Interviewer: How does a small helical binder hold on to a surface where acidic and basic side chains crowd around a few nonpolar ones? That is the problem on the putative adenylyl cyclase CyaB from Peptoniphilus ivorii.

The target sequence is: MEREMEIKVLDIDREAVEADLIAFGAKKVSEEVHQTVRINSDAHPVDEEKGYLRIRRVVKESDERIEMTFKEKIGEGAVKLYDEHTALIDEMESMRKILALLGFNRQIYGKKHRISYEKDGLRFDLDRWDADTFPVPYMEIEGPNAEAIYEAVRALGLPEDRISSKTIGELKESWNK

The starting minibinder is: DDDDDDDDDDDDDYRRELRERIADLREDIAALRRMIRENPGGNEPLRRLLAEVIEELREAERELRR

Structure prediction before any mutation:
């Protein structure tokens, strides 16, 4: 179990923000492509206020891994506080099918490109989904506390009116049009 | 009887969404090709994913031609 504290800054210009991160002194630490399945159940719905289940294949330069994660929502406010419960698995399709047979029939695929930067215990993830999953690029900022996260927002000149603590699933429901 | 093909607004929306998906897949392919070029050794997982995305693109292009 890992504790995460994060925000999203929505609808960013990825090239401009990347340049700002570099000027800020952040260092690129990875570039990844994710194949993700968000999983829920009609019979036993996981309330989005409590968290969400996913299986994620992470492909990077010389490595790949498959993670099954429940992101448990711990707190609300200026940032979202999550506990992540992650198990590495060897094979995605069999696990997906096991869950479907157990009644977790709502399975939504997506693909995400992620470029990650780090500075001073902060992580900056520049994310872009396929258009069906989410129509605009955004950045996640993860840090040790809300003060550090919002200090970075101000230092980078990021638009505070575009900050969100919602999941991509929640944002997609409200974003259209 | 009338042909269901007369519902132009729904077909136009579907085809617009399909074109957006094709554009996304092409952007993914470009990113994957760049990542492969930047990592000339040990990039087999990237090449496997690239092959998958290329197949997704071909499928979407066939669907658009219908």
């Amino acid at each position: 179990m890992e504790r995460e504290m994060e925000i999203k800054v929505l609808d960013i210009d990825r090239e401009a923000v990347e340049a700002d991160l570099i000027a800020f002194g952040a260092k690129k630490v990875s570039e990844e492509v994710h194949q993700t399945v968000r999983i829920n159940s009609d019979a036993h719905p996981v309330d989005e206020e409590k968290g969400y289940l996913r299986i994620r294949r992470v492909v990077k330069e010389s490595d790949e891994r498959i993670e099954m994660t429940f992101k448990e929502k711990i707190g609300e406010g200026a940032v979202k506080l999550y506990d992540e419960h992650t198990a590495l698995i060897d094979e995605m399709e069999s696990m997906r099918k096991i869950l479907a047979l157990l009644g977790f029939n709502r399975q939504i695929y997506g693909k995400k490109h992620r470029i990650s930067y780090e500075k001073d215990g902060l992580r900056f993830d520049l994310d872009r989904w396929d258009a069906d999953t989410f129509p605009v690029p955004y950045m996640e900022i993860e840090g040790p506390n809300a003060e550090a996260i919002y200090e970075a927002v101000r230092a980078l000149g990021l638009p505070e009116d575009r900050i969100s603590s919602k999941t991509i699933g929640e944002l997609k429901e409200s974003w259209n049009k | 009887d009338d042909d269901d093909d007369d519902d132009d607004d729904d077909d136009d929306d579907y085809r617009r969404e399909l074109r957006e998906r094709i554009a996304d897949l092409r952007e993914d392919i470009a990113a994957l090709r760049r990542m492969i070029r930047e990592n000339p050794g040990g990039n087999e997982p990237l090449r496997r994913l690239l092959a998958e995305v290329i197949e997704e693109l071909r499928e979407a292009e066939r669907e658009l031609r219908r």

Designer: Its two helices lie against the target's strands and loops. Every structure and outcome here is computed, not measured. Each variant is compared with the parent sequence, the best design so far.

Interviewer: If we introduce M35K into the binder, should we expect an improvement?

Designer: No, expect a decline. Methionine in the first helix rests against the target's E31 and V33, and with lysine the binder finds no reliable placement. Nonpolar contact seems more useful here than a possible charge pair.

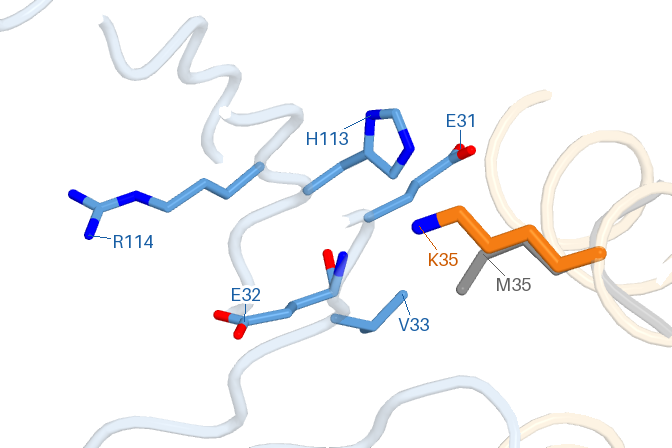
M35K, overlaid on the parent's pose near target E31 and V33, with the old side chain gray, the new one orange and target residues blue. The close-ups each come from a single predicted structure, whose polar contacts are dashed; a bond that most other predictions lack is treated as absent in the text.

Interviewer: Before I put L49I on the order sheet, does it hurt predicted binding?

Designer: Yes, predicted binding suffers. This second-helix leucine lies against the target's V33, Q35 and V59. Isoleucine is equally greasy but branches nearer the backbone, and the placement becomes uncertain, so shape probably matters.

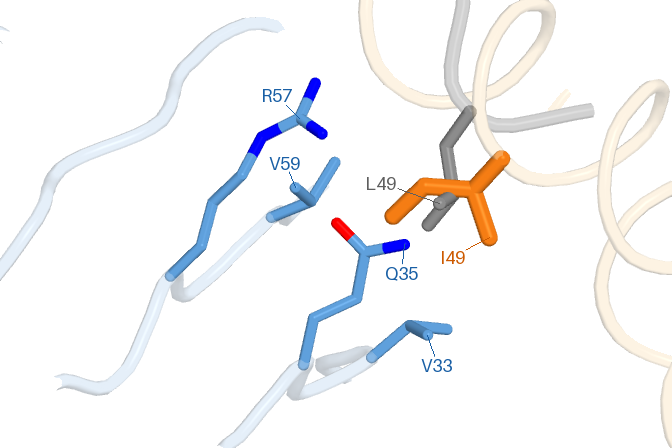
L49I beside target V33, Q35, R57 and V59.

Interviewer: Could L25D cost the binder some grip?

Designer: No, the modelled grip tightens. The first-helix leucine has no lasting target contact, whereas aspartate forms a salt bridge with the target's K111. The binder's D28 now pairs with that lysine too, so the gain plausibly comes from surrounding it with acid. L25D joins the parent sequence.

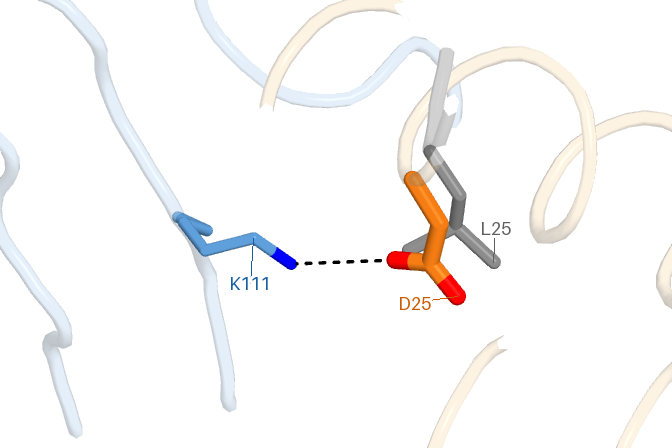
L25D beside target K111.

Interviewer: Should we expect N43S to help?

Designer: No, expect no meaningful change. Either small polar side chain only grazes the target's E61. The parent keeps asparagine.

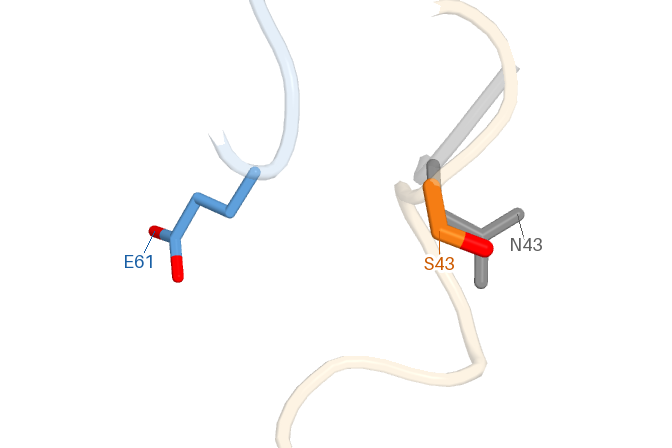
N43S beside target E61.

Interviewer: Before I order D24G/N39D/P45R/V53W, does it hurt?

Designer: Yes, predicted binding suffers badly, with no dependable arrangement. In the parent, D24 hydrogen-bonds to the backbone of target A131, N39 touches target E61, P45 sits against target D63 and E64, and V53 meets target K111. Glycine may weaken the helix and tryptophan may crowd the interface, but no swap can be singled out.

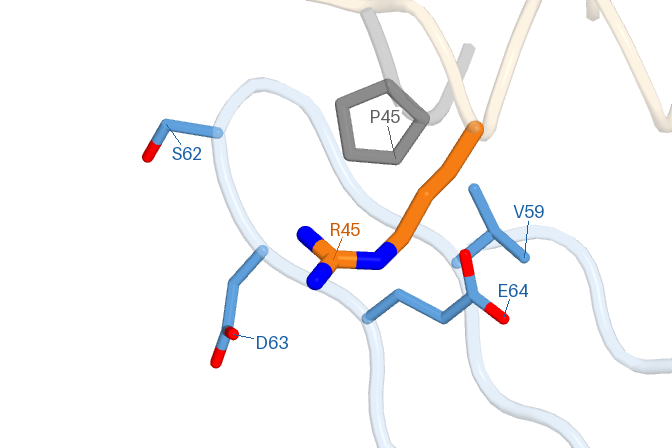
P45R, one of the swaps, beside target V59, S62, D63 and E64.

Interviewer: Could D24E/E27Q/A31S/M35W loosen the grip?

Designer: Yes, the modelled grip loosens and the placement is unclear. Glutamine cannot keep the binder's E27 salt bridge to target R128, and tryptophan puts a bulky ring where methionine fits against target E31, E32 and V33. Lengthening binder D24 or making A31 polar beside target H113 could also contribute.

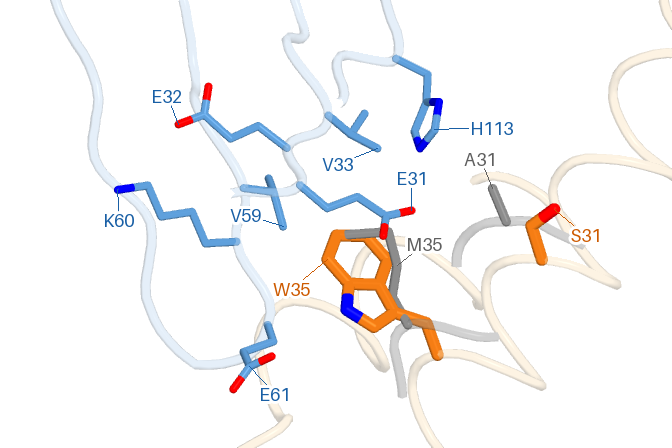
M35W and A31S near target E31, E32, V33 and H113.

Interviewer: If we introduce E56R, should the binder improve?

Designer: No, expect a decline. This second-helix glutamate pairs with the target's K111. The variant settles into no clear position, probably because arginine turns attraction into repulsion.

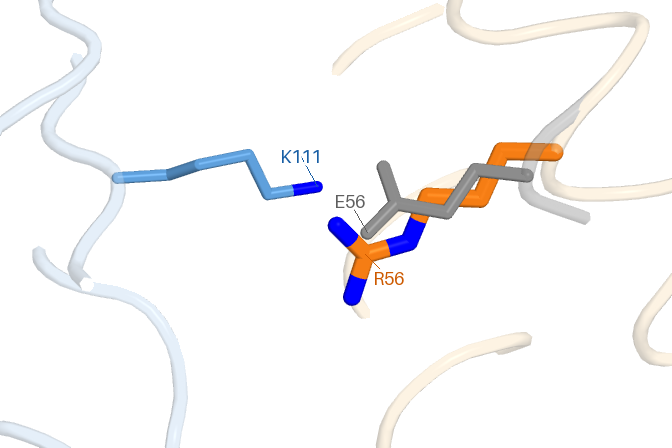
E56R beside target K111.

Interviewer: Would D28S/P45A hurt if I ordered it?

Designer: Yes, predicted binding suffers and the fit is uncertain. The binder's D28 bridges to target K111 and R128, while its proline rests on target D63 and E64. These swaps remove both the charge and the ring, so either could matter.

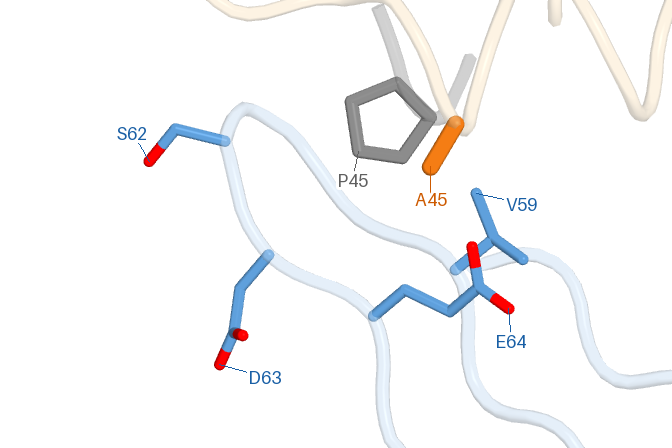
P45A beside target V59, S62, D63 and E64.

Interviewer: Could E27D/L32S/N43D/L49K cost some grip?

Designer: Yes, the modelled grip loosens sharply, leaving no convincing complex. The binder's L32 and L49 both cover target V33, and polar replacements likely spoil that nonpolar patch. The variant also shortens the acid reaching target R128 and adds one near target E61, so the blame cannot be assigned.

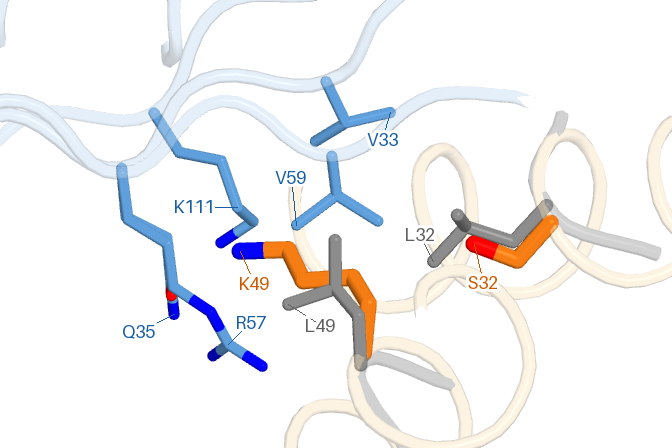
L49K and L32S, overlaid on the parent's pose near target V33, Q35, R57 and V59.

Interviewer: Should we expect an improvement from D28S alone?

Designer: No, expect a decline, again with uncertain placement. So this swap is harmful even with the proline intact. Serine apparently gives up the salt bridges to target K111 and R128 while offering little nonpolar surface in return.

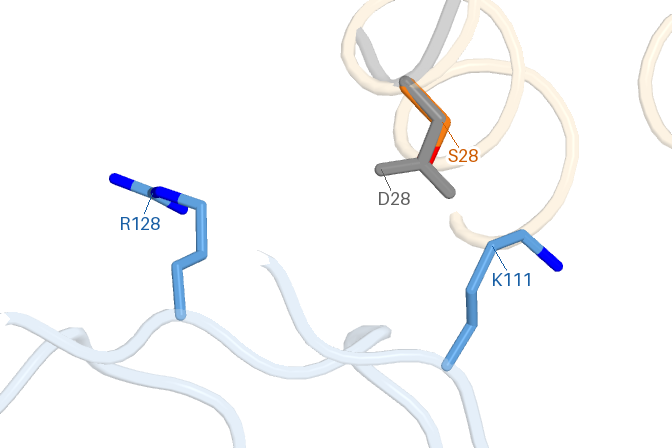
D28S beside target K111 and R128.

Interviewer: Before D24P goes on the order sheet, does it hurt?

Designer: Yes, predicted binding suffers. Although near the target's like-charged D130, this aspartate rests against it and hydrogen-bonds to the backbone of target A131. Proline cannot offer that side-chain bond and may kink the first helix, which could explain why no clear placement emerges.

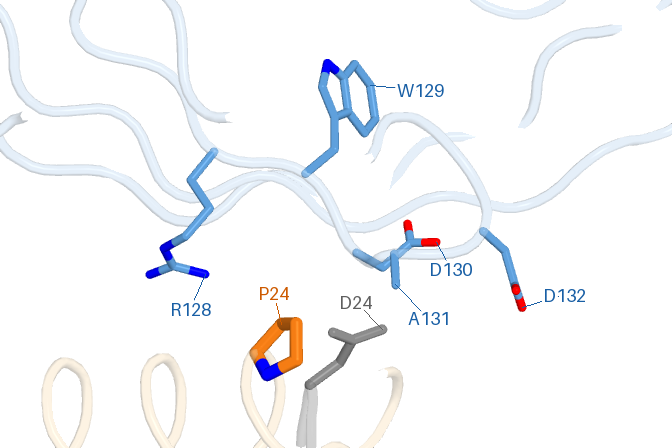
D24P beside target R128, D130 and A131.

Interviewer: Could E27M/M35L/P45D/E52Y weaken the hold?

Designer: Yes, the modelled hold weakens greatly and the arrangement is unreliable. The binder loses the acids that pair with target R128 and R57, including E52, which also hydrogen-bonds to target Q35. Aspartate replaces proline beside the target's acidic D63 and E64, and leucine reshapes the methionine contact. Any of these could contribute.

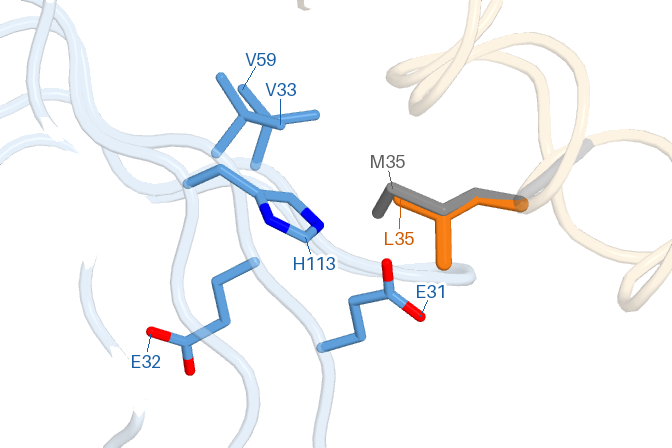
M35L, overlaid on the parent's pose near target E31, E32 and V33.

Interviewer: If we introduce E27R/A31V, should the binder improve?

Designer: Yes, a large improvement is expected. In the first helix, valine sits against target H113, which alanine only brushes. Arginine still lies along target R128, but like charges now face each other, and both binder positions 27 and 28 lose their salt bridges to it. Better packing may outweigh that, though the contacts don't fully explain the gain and neither swap is isolated. Both enter the parent sequence.

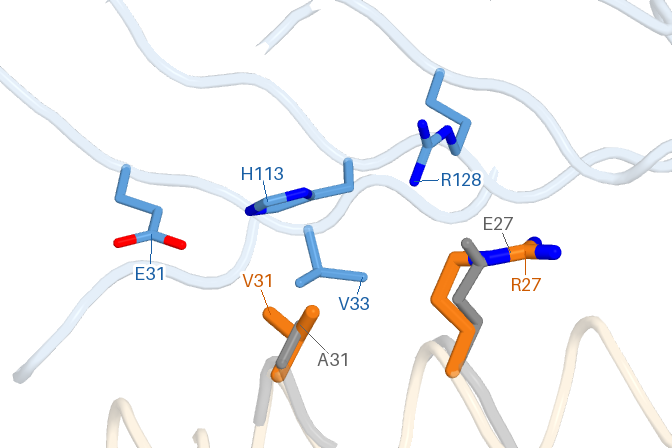
E27R and A31V beside target E31, V33, H113 and R128.

Interviewer: Before I order E17H/D28I/G42K/L46V, does it hurt?

Designer: No, it is predicted to help. Histidine gains a hydrogen bond to target D132. Isoleucine trades the salt bridge with target K111 for contact with target V33, supplying nonpolar bulk that serine lacked. Lysine, like the loop glycine before it, only skims target E61 and S62. Valine keeps target E61 but loses leucine's contacts with V59 and K60. Nearby, the binder's M35 reaches target K60, and its N39 hydrogen-bonds to the backbone of target E61. The credit belongs to the set, and all four carry forward.

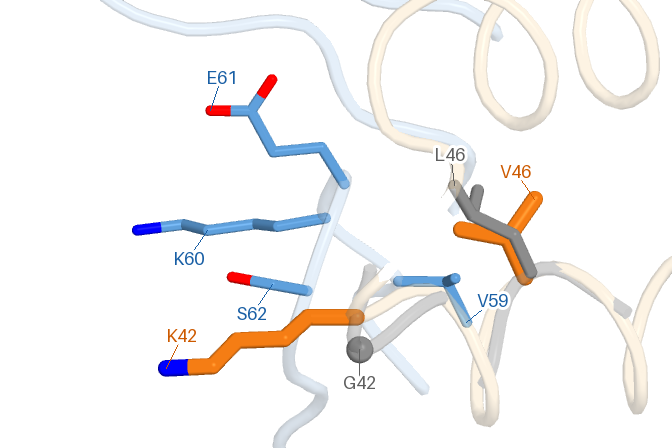
L46V and G42K beside target V59, K60, E61 and S62.

Interviewer: Could I28V/E52K cost some grip?

Designer: Yes, the modelled grip loosens. The shorter valine hardly reaches target V33. Lysine loses glutamate's hydrogen bond to target Q35 and salt bridge to R57, setting a positive charge beside that arginine instead. Both changes look unfavorable, but their shares are unknown.

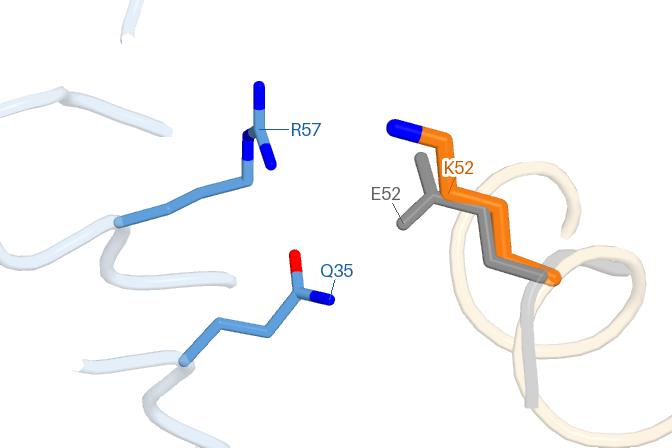
E52K beside target Q35 and R57.

Interviewer: Should we expect M35K/N43D to improve things?

Designer: No, expect a steep decline, with no trustworthy placement. Methionine now lies against target E31, K60 and E61, and lysine there already fared poorly alone in an earlier parent. Aspartate may add repulsion from target E61, though it isn't tested separately.

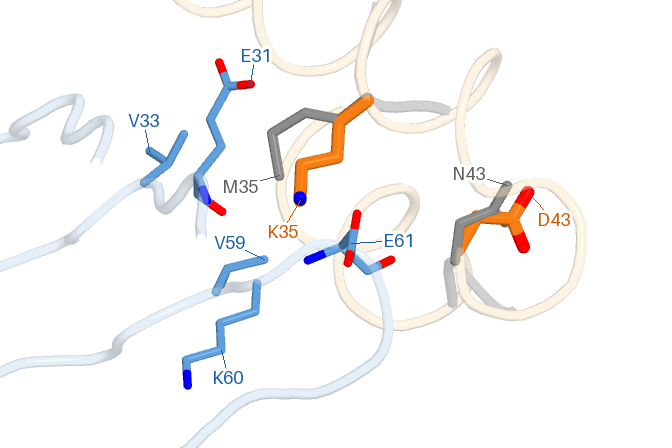
M35K and N43D, overlaid on the parent's pose near target E31, K60 and E61.

Interviewer: Would ordering D1N hurt predicted binding?

Designer: No, it is essentially neutral. Neither residue at the binder's tip makes lasting contact. The binder's L49 shifts from target R57 toward Q35, to no evident effect, and the parent stays unchanged.

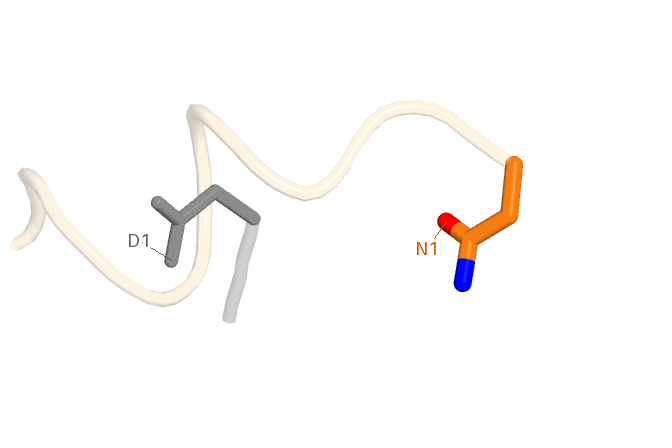
D1N, with the parent overlaid on the variant's pose and no target residue near enough to draw.

Interviewer: Could D25T/I28K/L32F/R48L cost the binder its grip?

Designer: Yes, the modelled grip loosens sharply and the placement is lost. Threonine removes a salt bridge to target K111. Lysine and phenylalanine bring charge and bulk where the binder's I28 and L32 meet target V33. Leucine relieves a like-charge approach to target R57 but forfeits a salt bridge to target E64. These effects cannot be separated.

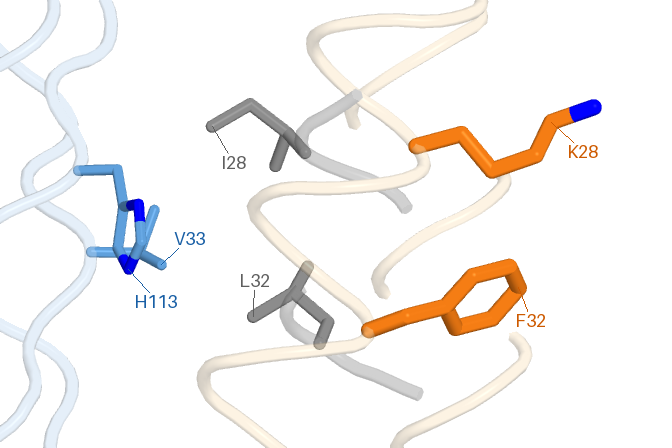
I28K and L32F, overlaid on the parent's pose near target V33 and H113.

Interviewer: Which design comes out best overall?

Designer: The one carrying E17H/L25D/E27R/D28I/A31V/G42K/L46V. It is predicted to bind far better than the start, with a confidently modelled interface.

Its sequence is: DDDDDDDDDDDDDYRRHLRERIADDRRIIAVLRRMIRENPGKNEPVRRLLAEVIEELREAERELRR

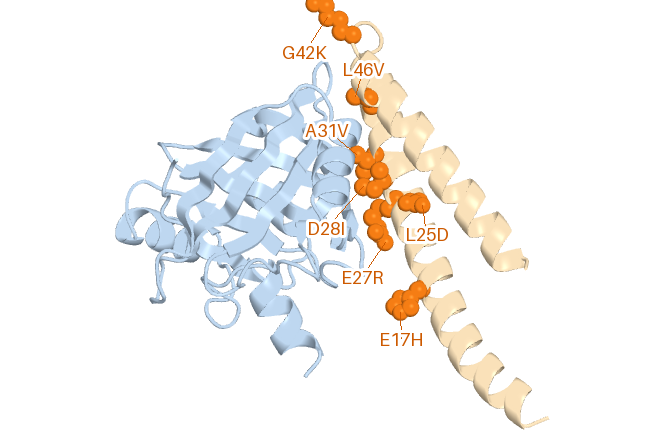
The whole final complex, with the target pale blue, the binder pale orange and side chains that differ from the start as orange spheres.

Interviewer: What does this target want from a binder?

Designer: The predictions favor a closely fitted nonpolar center. Binder I28, L32 and L49 cover target V33, binder V31 meets target H113, and binder M35 lies between target E31 and the loop carrying K60 and E61. Single swaps support leucine at 49 and methionine at 35, while the case for the others rests on combined changes.

Around that center, they favor acids at binder positions 25 and 56 for target K111, and glutamate at 52 for target Q35 and R57. Binder D24 and H17 supply hydrogen bonds to target A131 and D132. Binder positions 1 and 43 tolerate the mild swaps tried.

They disfavor lysine in the center, serine at 28, proline at 24 and positive charge at 52 or 56. Yet the best design has arginine at 27 beside target R128, so judge each charge together with the packing around it.